Interviewer: The target is 3-dehydroquinate dehydratase from a Chloroflexota bacterium, with this sequence: MSNNLEILIINGPNLNMLGKRETSIYGTRTLEQINSDLVKKVSEEKVNLAFFQSNHEGEILDFMHKSNNKIDGCIINAGALTHSSTALHDAIKSVDFPCVEVHMSNIYSRKEIWRQKSLIAPVVLGTVQGFGENSYEAAVKLIVKSIKD

The starting minibinder is: NRLADIFKSDEDYEEYDYTYTSKDEDGKEITYYVSVFKHKDDEDGNPYAFIETSDGLFEIGRMSKEDFKLFQ

Predicted starting complex, target first:
């Protein structure tokens, strides 16, 4: 039996295409490579990571609801749902575990003002953005520290 | 993993387990432990797949109906 924290990492729409398209823009690293490296990078943190990716709002909502009483925390890169999903906002508010929002880029540097706004920011524990893959690593370390405080 | 308990404790889901070995992009041998959970009453629904690897990666996703038929 493990004392490890159970942390669910959710990636939203289109993040399954990292490293597979437009690599000059988004990099050559696949989501699978990023996830595998993240496990290694946080191996000292006494966590068990689980990874869930979906392009479908409803699947993300349903799985978040099913995760009640099963996990200690959630890290979410919601992709475009960040800017459009009031349903995701409400799900994050309603679940019994804290969530940390992540973005690989700095969303405040985007050209379109609506891409600079996060509908989920008001209901997450905190936000880490702009550090590429390191945003996930930082978020894991921060949520673990926050849970243990 | 406590997430698997979502479906292991649910009498409406059937569990199907598979094990296979493949090589990663560096040629290293990786074993995949796959648990597929299908709702008994939803023939058209996509099952959940819980995938754990021998090097410690744990992924969850929806399996297409077509892929599920290939495993049976």
């Amino acid at each position: 039996m493990s004392n490890n924290l159970e942390i669910l990492i959710i990636n939203g729409p289109n993040l399954n295409m990292l490293g597979k398209r437009e690599t000059s823009i988004y990099g050559t690293r696949t989501l699978e490579q990023i996830n595998s490296d993240l496990v290694k990078k946080v191996s000292e943190e006494k966590v068990n990571l689980a990874f869930f990716q979906s392009n479908h709002e409803g699947e993300i909502l349903d799985f978040m609801h099913k995760s009640n009483n099963k996990i200690d925390g959630c890290i979410i890169n919601a992709g475009a749902l960040t800017h459009s999903s009031t349903a995701l906002h409400d799900a994050i508010k309603s679940v019994d575990f804290p969530c940390v929002e992540v973005h690989m880029s700095n969303i405040y540097s985007r050209k379109e003002i609506w891409r600079q706004k996060s509908l989920i920011a008001p209901v997450v524990l905190g936000t880490v953005q702009g550090f590429g893959e390191n945003s996930y690593e930082a978020a894991v370390k921060l949520i673990v520290k926050s849970i243990k405080d | 993993n406590r997430l698997a308990d979502i479906f292991k404790s649910d009498e409406d889901y059937e569990e199907y387990d598979y094990t296979y070995t493949s090589k990663d992009e560096d040629g290293k041998e990786i074993t995949y432990y796959v648990s597929v959970f299908k709702h008994k009453d939803d023939e058209d629904g996509n099952p959940y797949a819980f995938i754990e690897t021998s090097d410690g990666l744990f992924e969850i996703g929806r399996m297409s109906k077509e892929d599920f038929k290939l495993f049976q």

Designer: All structures and outcomes here come from computational prediction rather than measurement, so real binding may differ.

Interviewer: What happens with E25K/L57P in the binder?

Designer: The pair comes out far behind the starting design in the prediction. Binder Leu57 normally rests against target Asn35 and Phe51, while Glu25, in a binder loop, only grazes target Gln33. The variant cannot be placed reliably. Proline may distort the binder's fourth strand, which pairs with a target strand, but the swaps are not separated. The start remains the template, the best design so far.

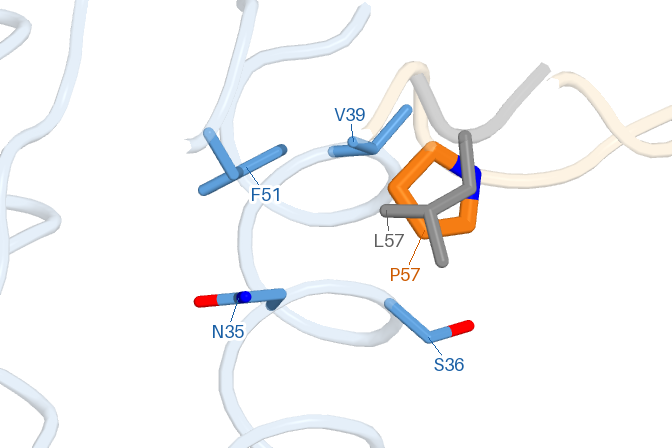
L57P beside target Asn35, Ser36, Val39 and Phe51, with the old side chain gray, the new one orange and target residues blue. Only one of the repeated predictions is pictured each time, with dashes for its possible hydrogen bonds; some don't hold up in repeat predictions, and the text doesn't count them.

Interviewer: How about I6R/F58W?

Designer: It is predicted to bind much worse. In the template, Ile6 of the first helix lies against target Phe63, Lys66 and Lys70. Binder Phe58, on the pairing strand, touches target Ala50 and shares a backbone hydrogen bond with target Phe51. The variant's placement is uncertain, though arginine between lysines could be repelled, and tryptophan could be too bulky.

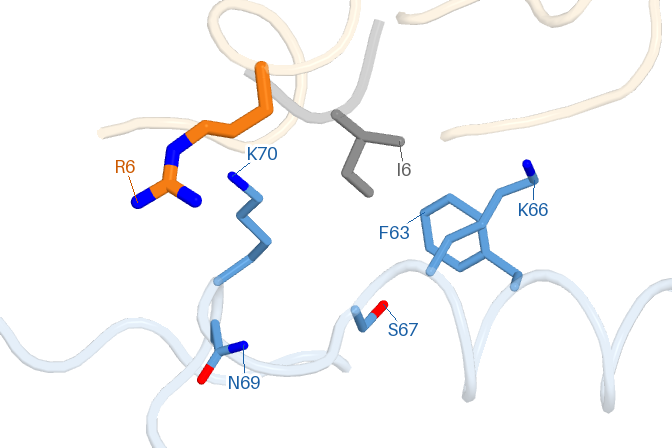
I6R laid onto the earlier design's pose, near target Phe63, Lys66 and Lys70.

Interviewer: And Y13D/R62Y?

Designer: That is predicted to impair binding severely. Arg62, on the binder's pairing strand, sits against target Glu59, and Tyr13, on its first strand, brushes target Lys66. No dependable arrangement emerges after the swaps. Removing a positive charge beside a glutamate is one plausible cost.

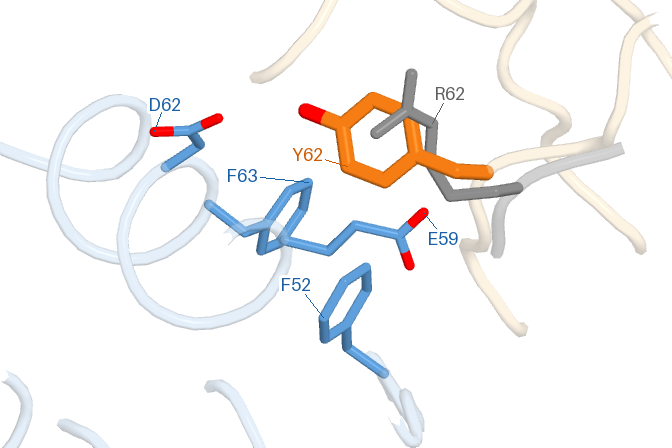
R62Y with target Phe52, Glu59, Asp62 and Phe63.

Interviewer: What does F58L/K65P do?

Designer: It comes out ahead in the prediction and becomes the template. Binder Leu58 keeps phenylalanine's contact with target Ala50 and the backbone bond to target Phe51. Next door, binder Glu59 gains a hydrogen bond to target Asn35. Position 65, in the binder's second helix, has no lasting contact before or after. Leucine may let the strand settle better, although proline could contribute indirectly.

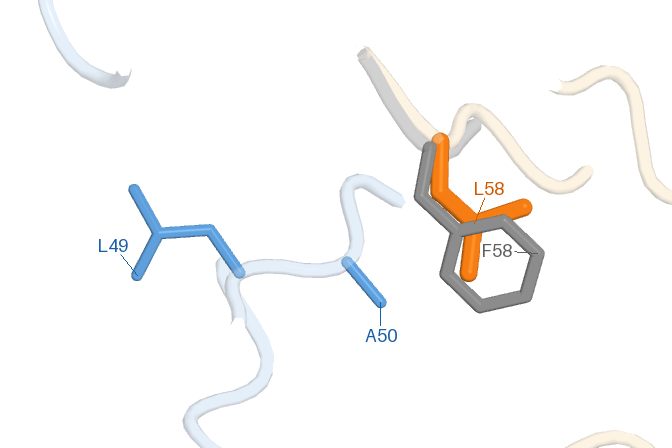
F58L beside target Leu49 and Ala50.

Interviewer: Where does N1S/S9D land?

Designer: It is predicted to improve binding, and both swaps carry forward. At the binder's tip, Asn1 only skims target Glu6, whereas Ser1 hydrogen-bonds to it. In the first helix, Ser9 has no steady partner, while Asp9 lightly touches target Lys70. A hydroxyl suits a carboxylate and an acid suits a lysine, so either could help.

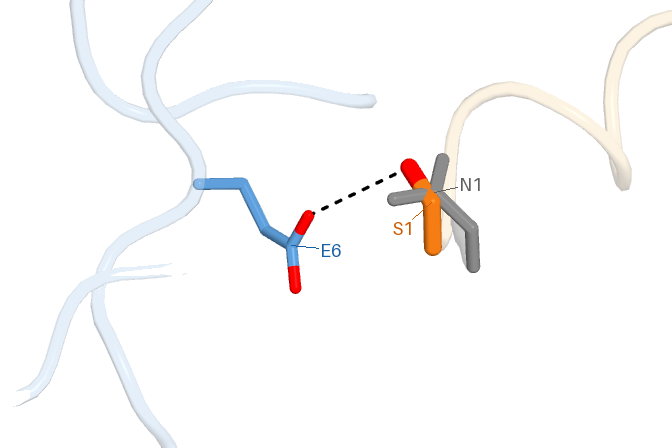
N1S next to target Glu6.

Interviewer: What about F7I/L58M?

Designer: This round falls far behind the template in the prediction. Binder Ile7 still meets target Lys66, and binder Met58 preserves the contacts with target Ala50 and Phe51. Elsewhere, binder Leu3 leaves target Phe63 and Ser67 for Glu6, Asn48 and Ala50, and binder Arg2 loses its hydrogen bond to the backbone of target Lys70. The first helix seems to shift, perhaps because it needs the ring at position 7 for support.

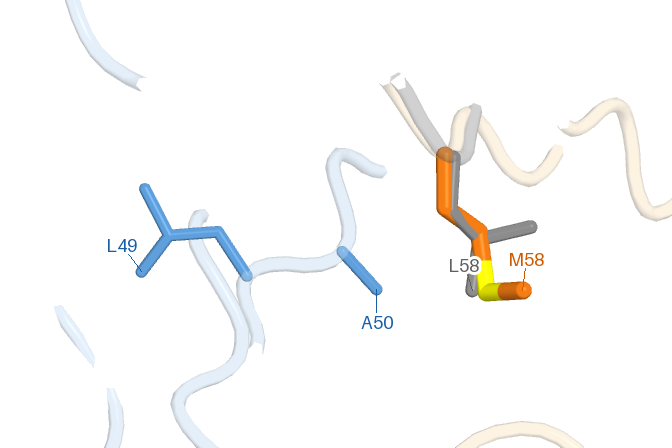
L58M alongside target Leu49 and Ala50.

Interviewer: How does D5A/L58Q fare?

Designer: Predicted binding is much worse. Binder Gln58 keeps the backbone bond but loses leucine's packing against target Ala50, whose methyl group offers nothing to a polar amide. Position 5, in the binder's first helix, grazes target Lys70 either way. Despite some new packing, binder Arg2 loses its backbone bond to target Lys70, and binder Leu3 and Leu57 lose target Ser67 and Ser36, respectively.

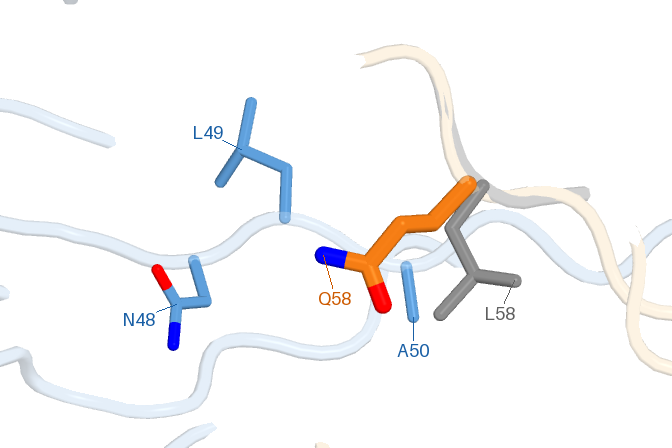
L58Q with target Asn48, Leu49 and Ala50.

Interviewer: And L58W/G61T?

Designer: The pair is predicted to impair binding greatly. Binder Trp58 retains leucine's contacts, while Thr61, along the same strand, loses glycine's faint touch on target Phe52. Binder Ile6 and Phe50 pick up target Phe63, but binder Arg2 releases target Lys70 and binder Leu3 leaves target Ser67. Added bulk at either strand position may displace the helix.

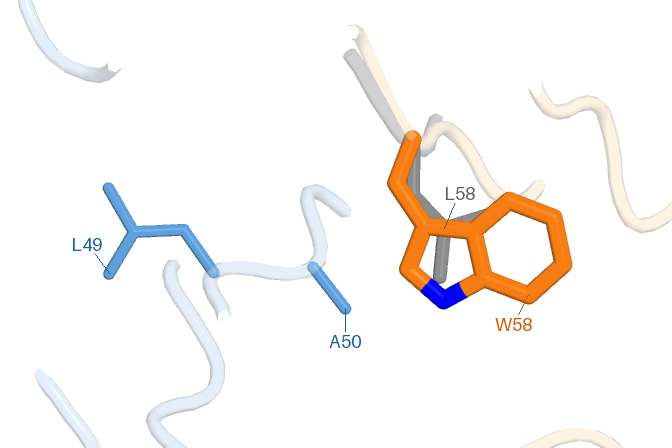
L58W near target Leu49 and Ala50.

Interviewer: What comes of D5V/I60M?

Designer: It is predicted to bind far worse. The template's Ile60 bonds to target Phe51 through its backbone and nestles against target Phe52 and Phe63. The variant has no trustworthy bound position. Flexible methionine may suit that aromatic patch less well than branched isoleucine, and valine at position 5 may weaken the binder's helix.

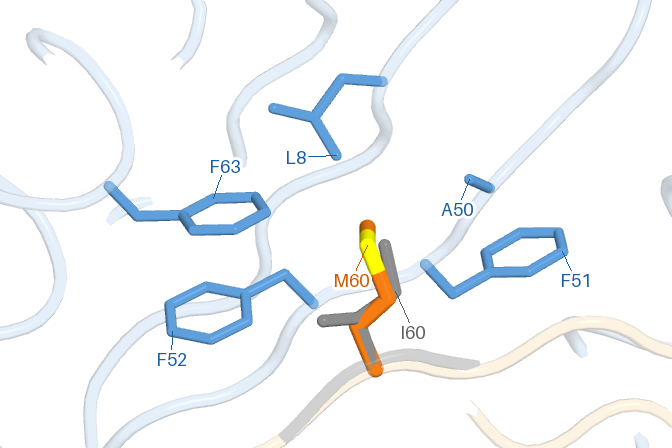
I60M among target Leu8, Ala50, Phe51, Phe52 and Phe63.

Interviewer: How about S1N/E59R?

Designer: That comes out behind in the prediction. Returning to Asn1 removes the hydrogen bond to target Glu6. Binder Arg59 ends glutamate's like-charge encounter with target Glu32, but gives up the bond to target Asn35 and merely brushes target Phe51. Binder Leu57 also loses target Ser36. The charge reversal yields no salt bridge to offset these losses.

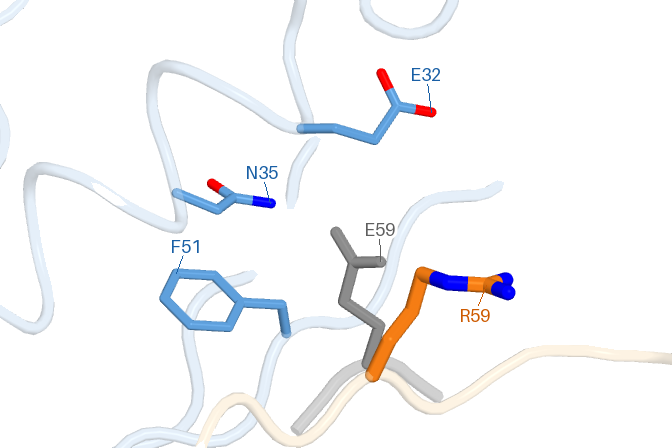
E59R with target Glu32, Asn35 and Phe51.

Interviewer: What does D55E do alone?

Designer: It comes out about level in the prediction, so the template stays. Neither acid makes a lasting target contact from this binder loop, which probably explains why the extra length matters little.

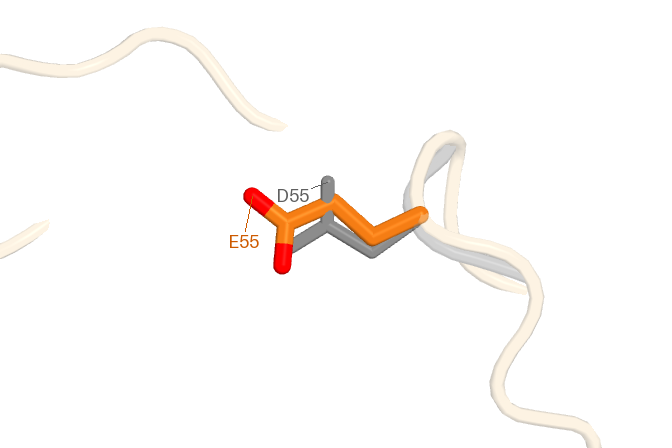
D55E, with no target residue close enough to be drawn.

Interviewer: And L3M?

Designer: The swap is predicted to impair binding. Binder Leu3 fits against target Phe63, Ser67 and Ile71. Methionine keeps Ile71 but otherwise turns toward target Glu6 and Ala50, while binder Ile6 takes over the vacated contacts. Binder Arg2 trades target Lys70 for a salt bridge with target Glu6, and Tyr48, on the binder's third strand, loses target Lys66. Leucine's compact shape seems to seat the helix better.

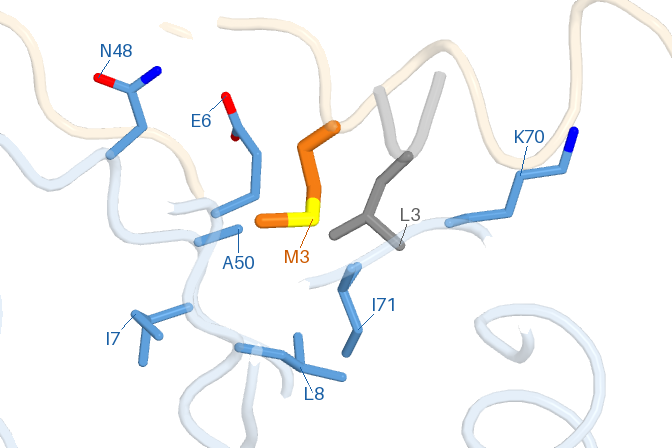
L3M near target Glu6, Ala50, Lys70 and Ile71.

Interviewer: What happens with N46K?

Designer: It is predicted to bind better and joins the template. Asn46, in a binder loop, has no steady target partner, while Lys46 forms a salt bridge with target Glu59. The long, positive side chain apparently reaches an acid that asparagine cannot use. As a lone swap, it earns the credit.

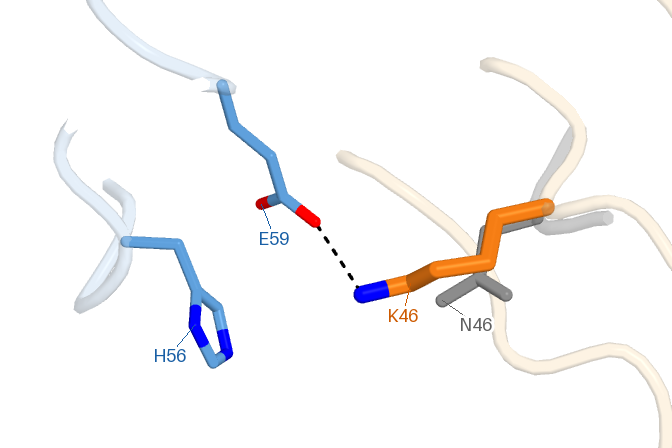
N46K beside target His56 and Glu59.

Interviewer: Where does L3F/E52L land?

Designer: Behind the new template in the prediction. Binder Phe3 keeps target Ile71 but exchanges Phe63 and Ser67 for the target stretches Glu6 to Leu8 and Asn48 to Ala50. Although other contacts form, binder Arg2 loses target Lys70 and binder Tyr48 loses target Lys66. Position 52, on the binder's third strand, has no stable contact in either form, so any effect there is probably indirect.

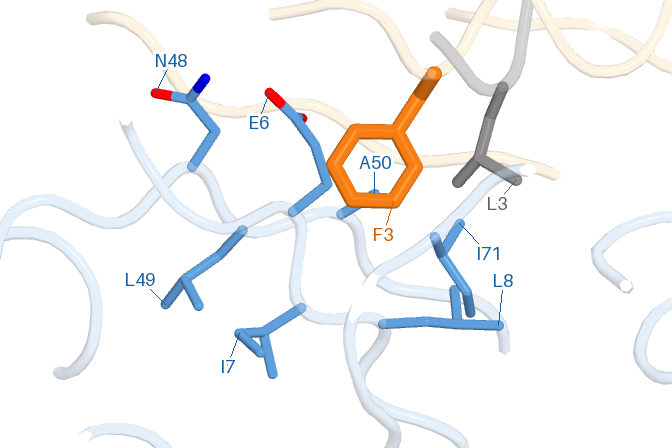
L3F with target Glu6, Leu8, Asn48, Ala50 and Ile71.

Interviewer: And L3F by itself?

Designer: It is also predicted to bind worse, so the setback does not require E52L. The ring finds the same target surface. Binder Ser1 loses its bond to target Glu6, and binder Arg2 leaves target Lys70 for a backbone hydrogen bond with that glutamate. Phenylalanine touches more of the target than leucine, but seemingly pulls the helix out of place.

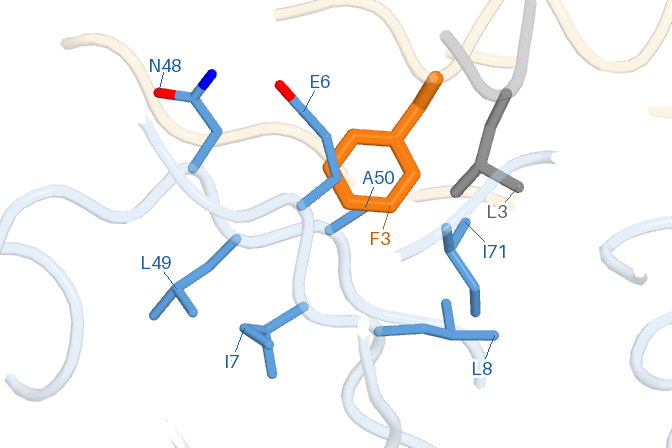
L3F alongside target Glu6 to Leu8, Asn48 to Ala50, and Ile71.

Interviewer: What about D41N/E59T?

Designer: Predicted binding is essentially unchanged, and neither swap is kept. Binder loop position 41 has no lasting contact either way. Binder Thr59 just skims target Phe51, shedding both the bond to target Asn35 and the like charge near target Glu32. Those effects may cancel.

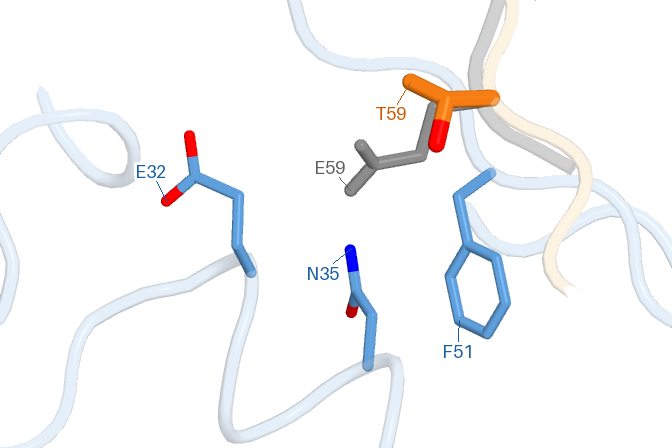
E59T near target Glu32, Asn35 and Phe51.

Interviewer: How does L3F/E59T fare?

Designer: The combination comes out behind in the prediction. Binder Phe3 again abandons target Phe63 and Ser67, and binder Arg2 and Tyr48 lose their target lysines. Binder Thr59 again only brushes target Phe51. Given the earlier rounds, phenylalanine is the likely cause, and threonine does not rescue it.

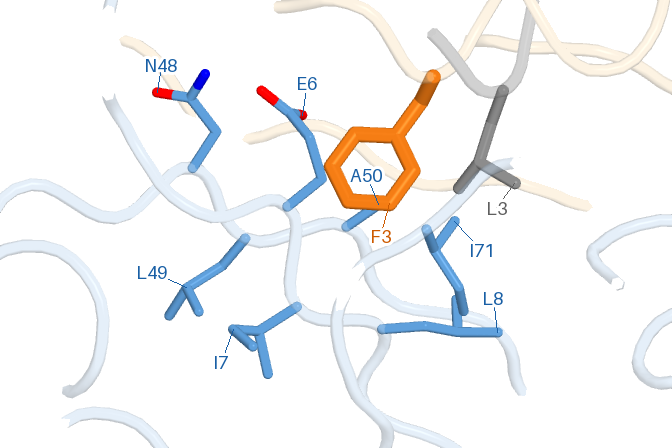
L3F among target Glu6, Ile7, Leu8, Leu49, Ala50 and Ile71.

Interviewer: Which design is best overall?

Designer: The one carrying N1S/S9D/N46K/F58L/K65P. It is predicted to bind far better than the start, with a confidently modelled interface. Its sequence is: SRLADIFKDDEDYEEYDYTYTSKDEDGKEITYYVSVFKHKDDEDGKPYAFIETSDGLLEIGRMSPEDFKLFQ

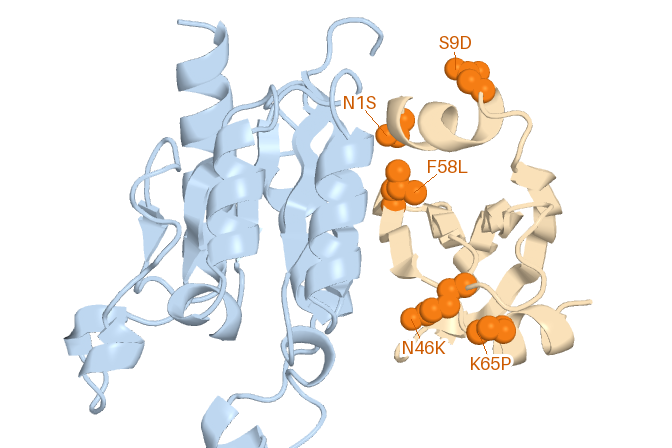
The whole final complex, with the target pale blue, the binder pale orange and side chains that differ from the start as orange spheres.

Interviewer: What does this target want from a binder?

Designer: The predictions favor a strand that pairs with the backbone of target Phe51 and carries medium-sized hydrophobic side chains. Binder Leu57 meets target Asn35, Ser36 and Phe51, binder Leu58 covers target Ala50, and binder Ile60 meets target Phe52 and Phe63.

Beside it, they favor a helix with Leu3 against target Phe63, Ser67 and Ile71, and Arg2 holding the target's Lys70 backbone and Asp72. Binder Ile6, Phe7 and Tyr48 supply nonpolar surface around target Lys66. At the edges, complementary polar groups fit: most clearly binder Lys46, which joins binder Arg62 at target Glu59, and possibly binder Ser1 at target Glu6.

The predictions argue against methionine or phenylalanine at binder position 3. Designs with Arg6, Ile7, Pro57, Met60 or Tyr62, or with methionine, glutamine or tryptophan at 58, also fare poorly, though each carries a second swap. Above all, they favor adding contacts that leave the helix and strand seated, and avoiding those gained at the cost of Arg2's hold on target Lys70.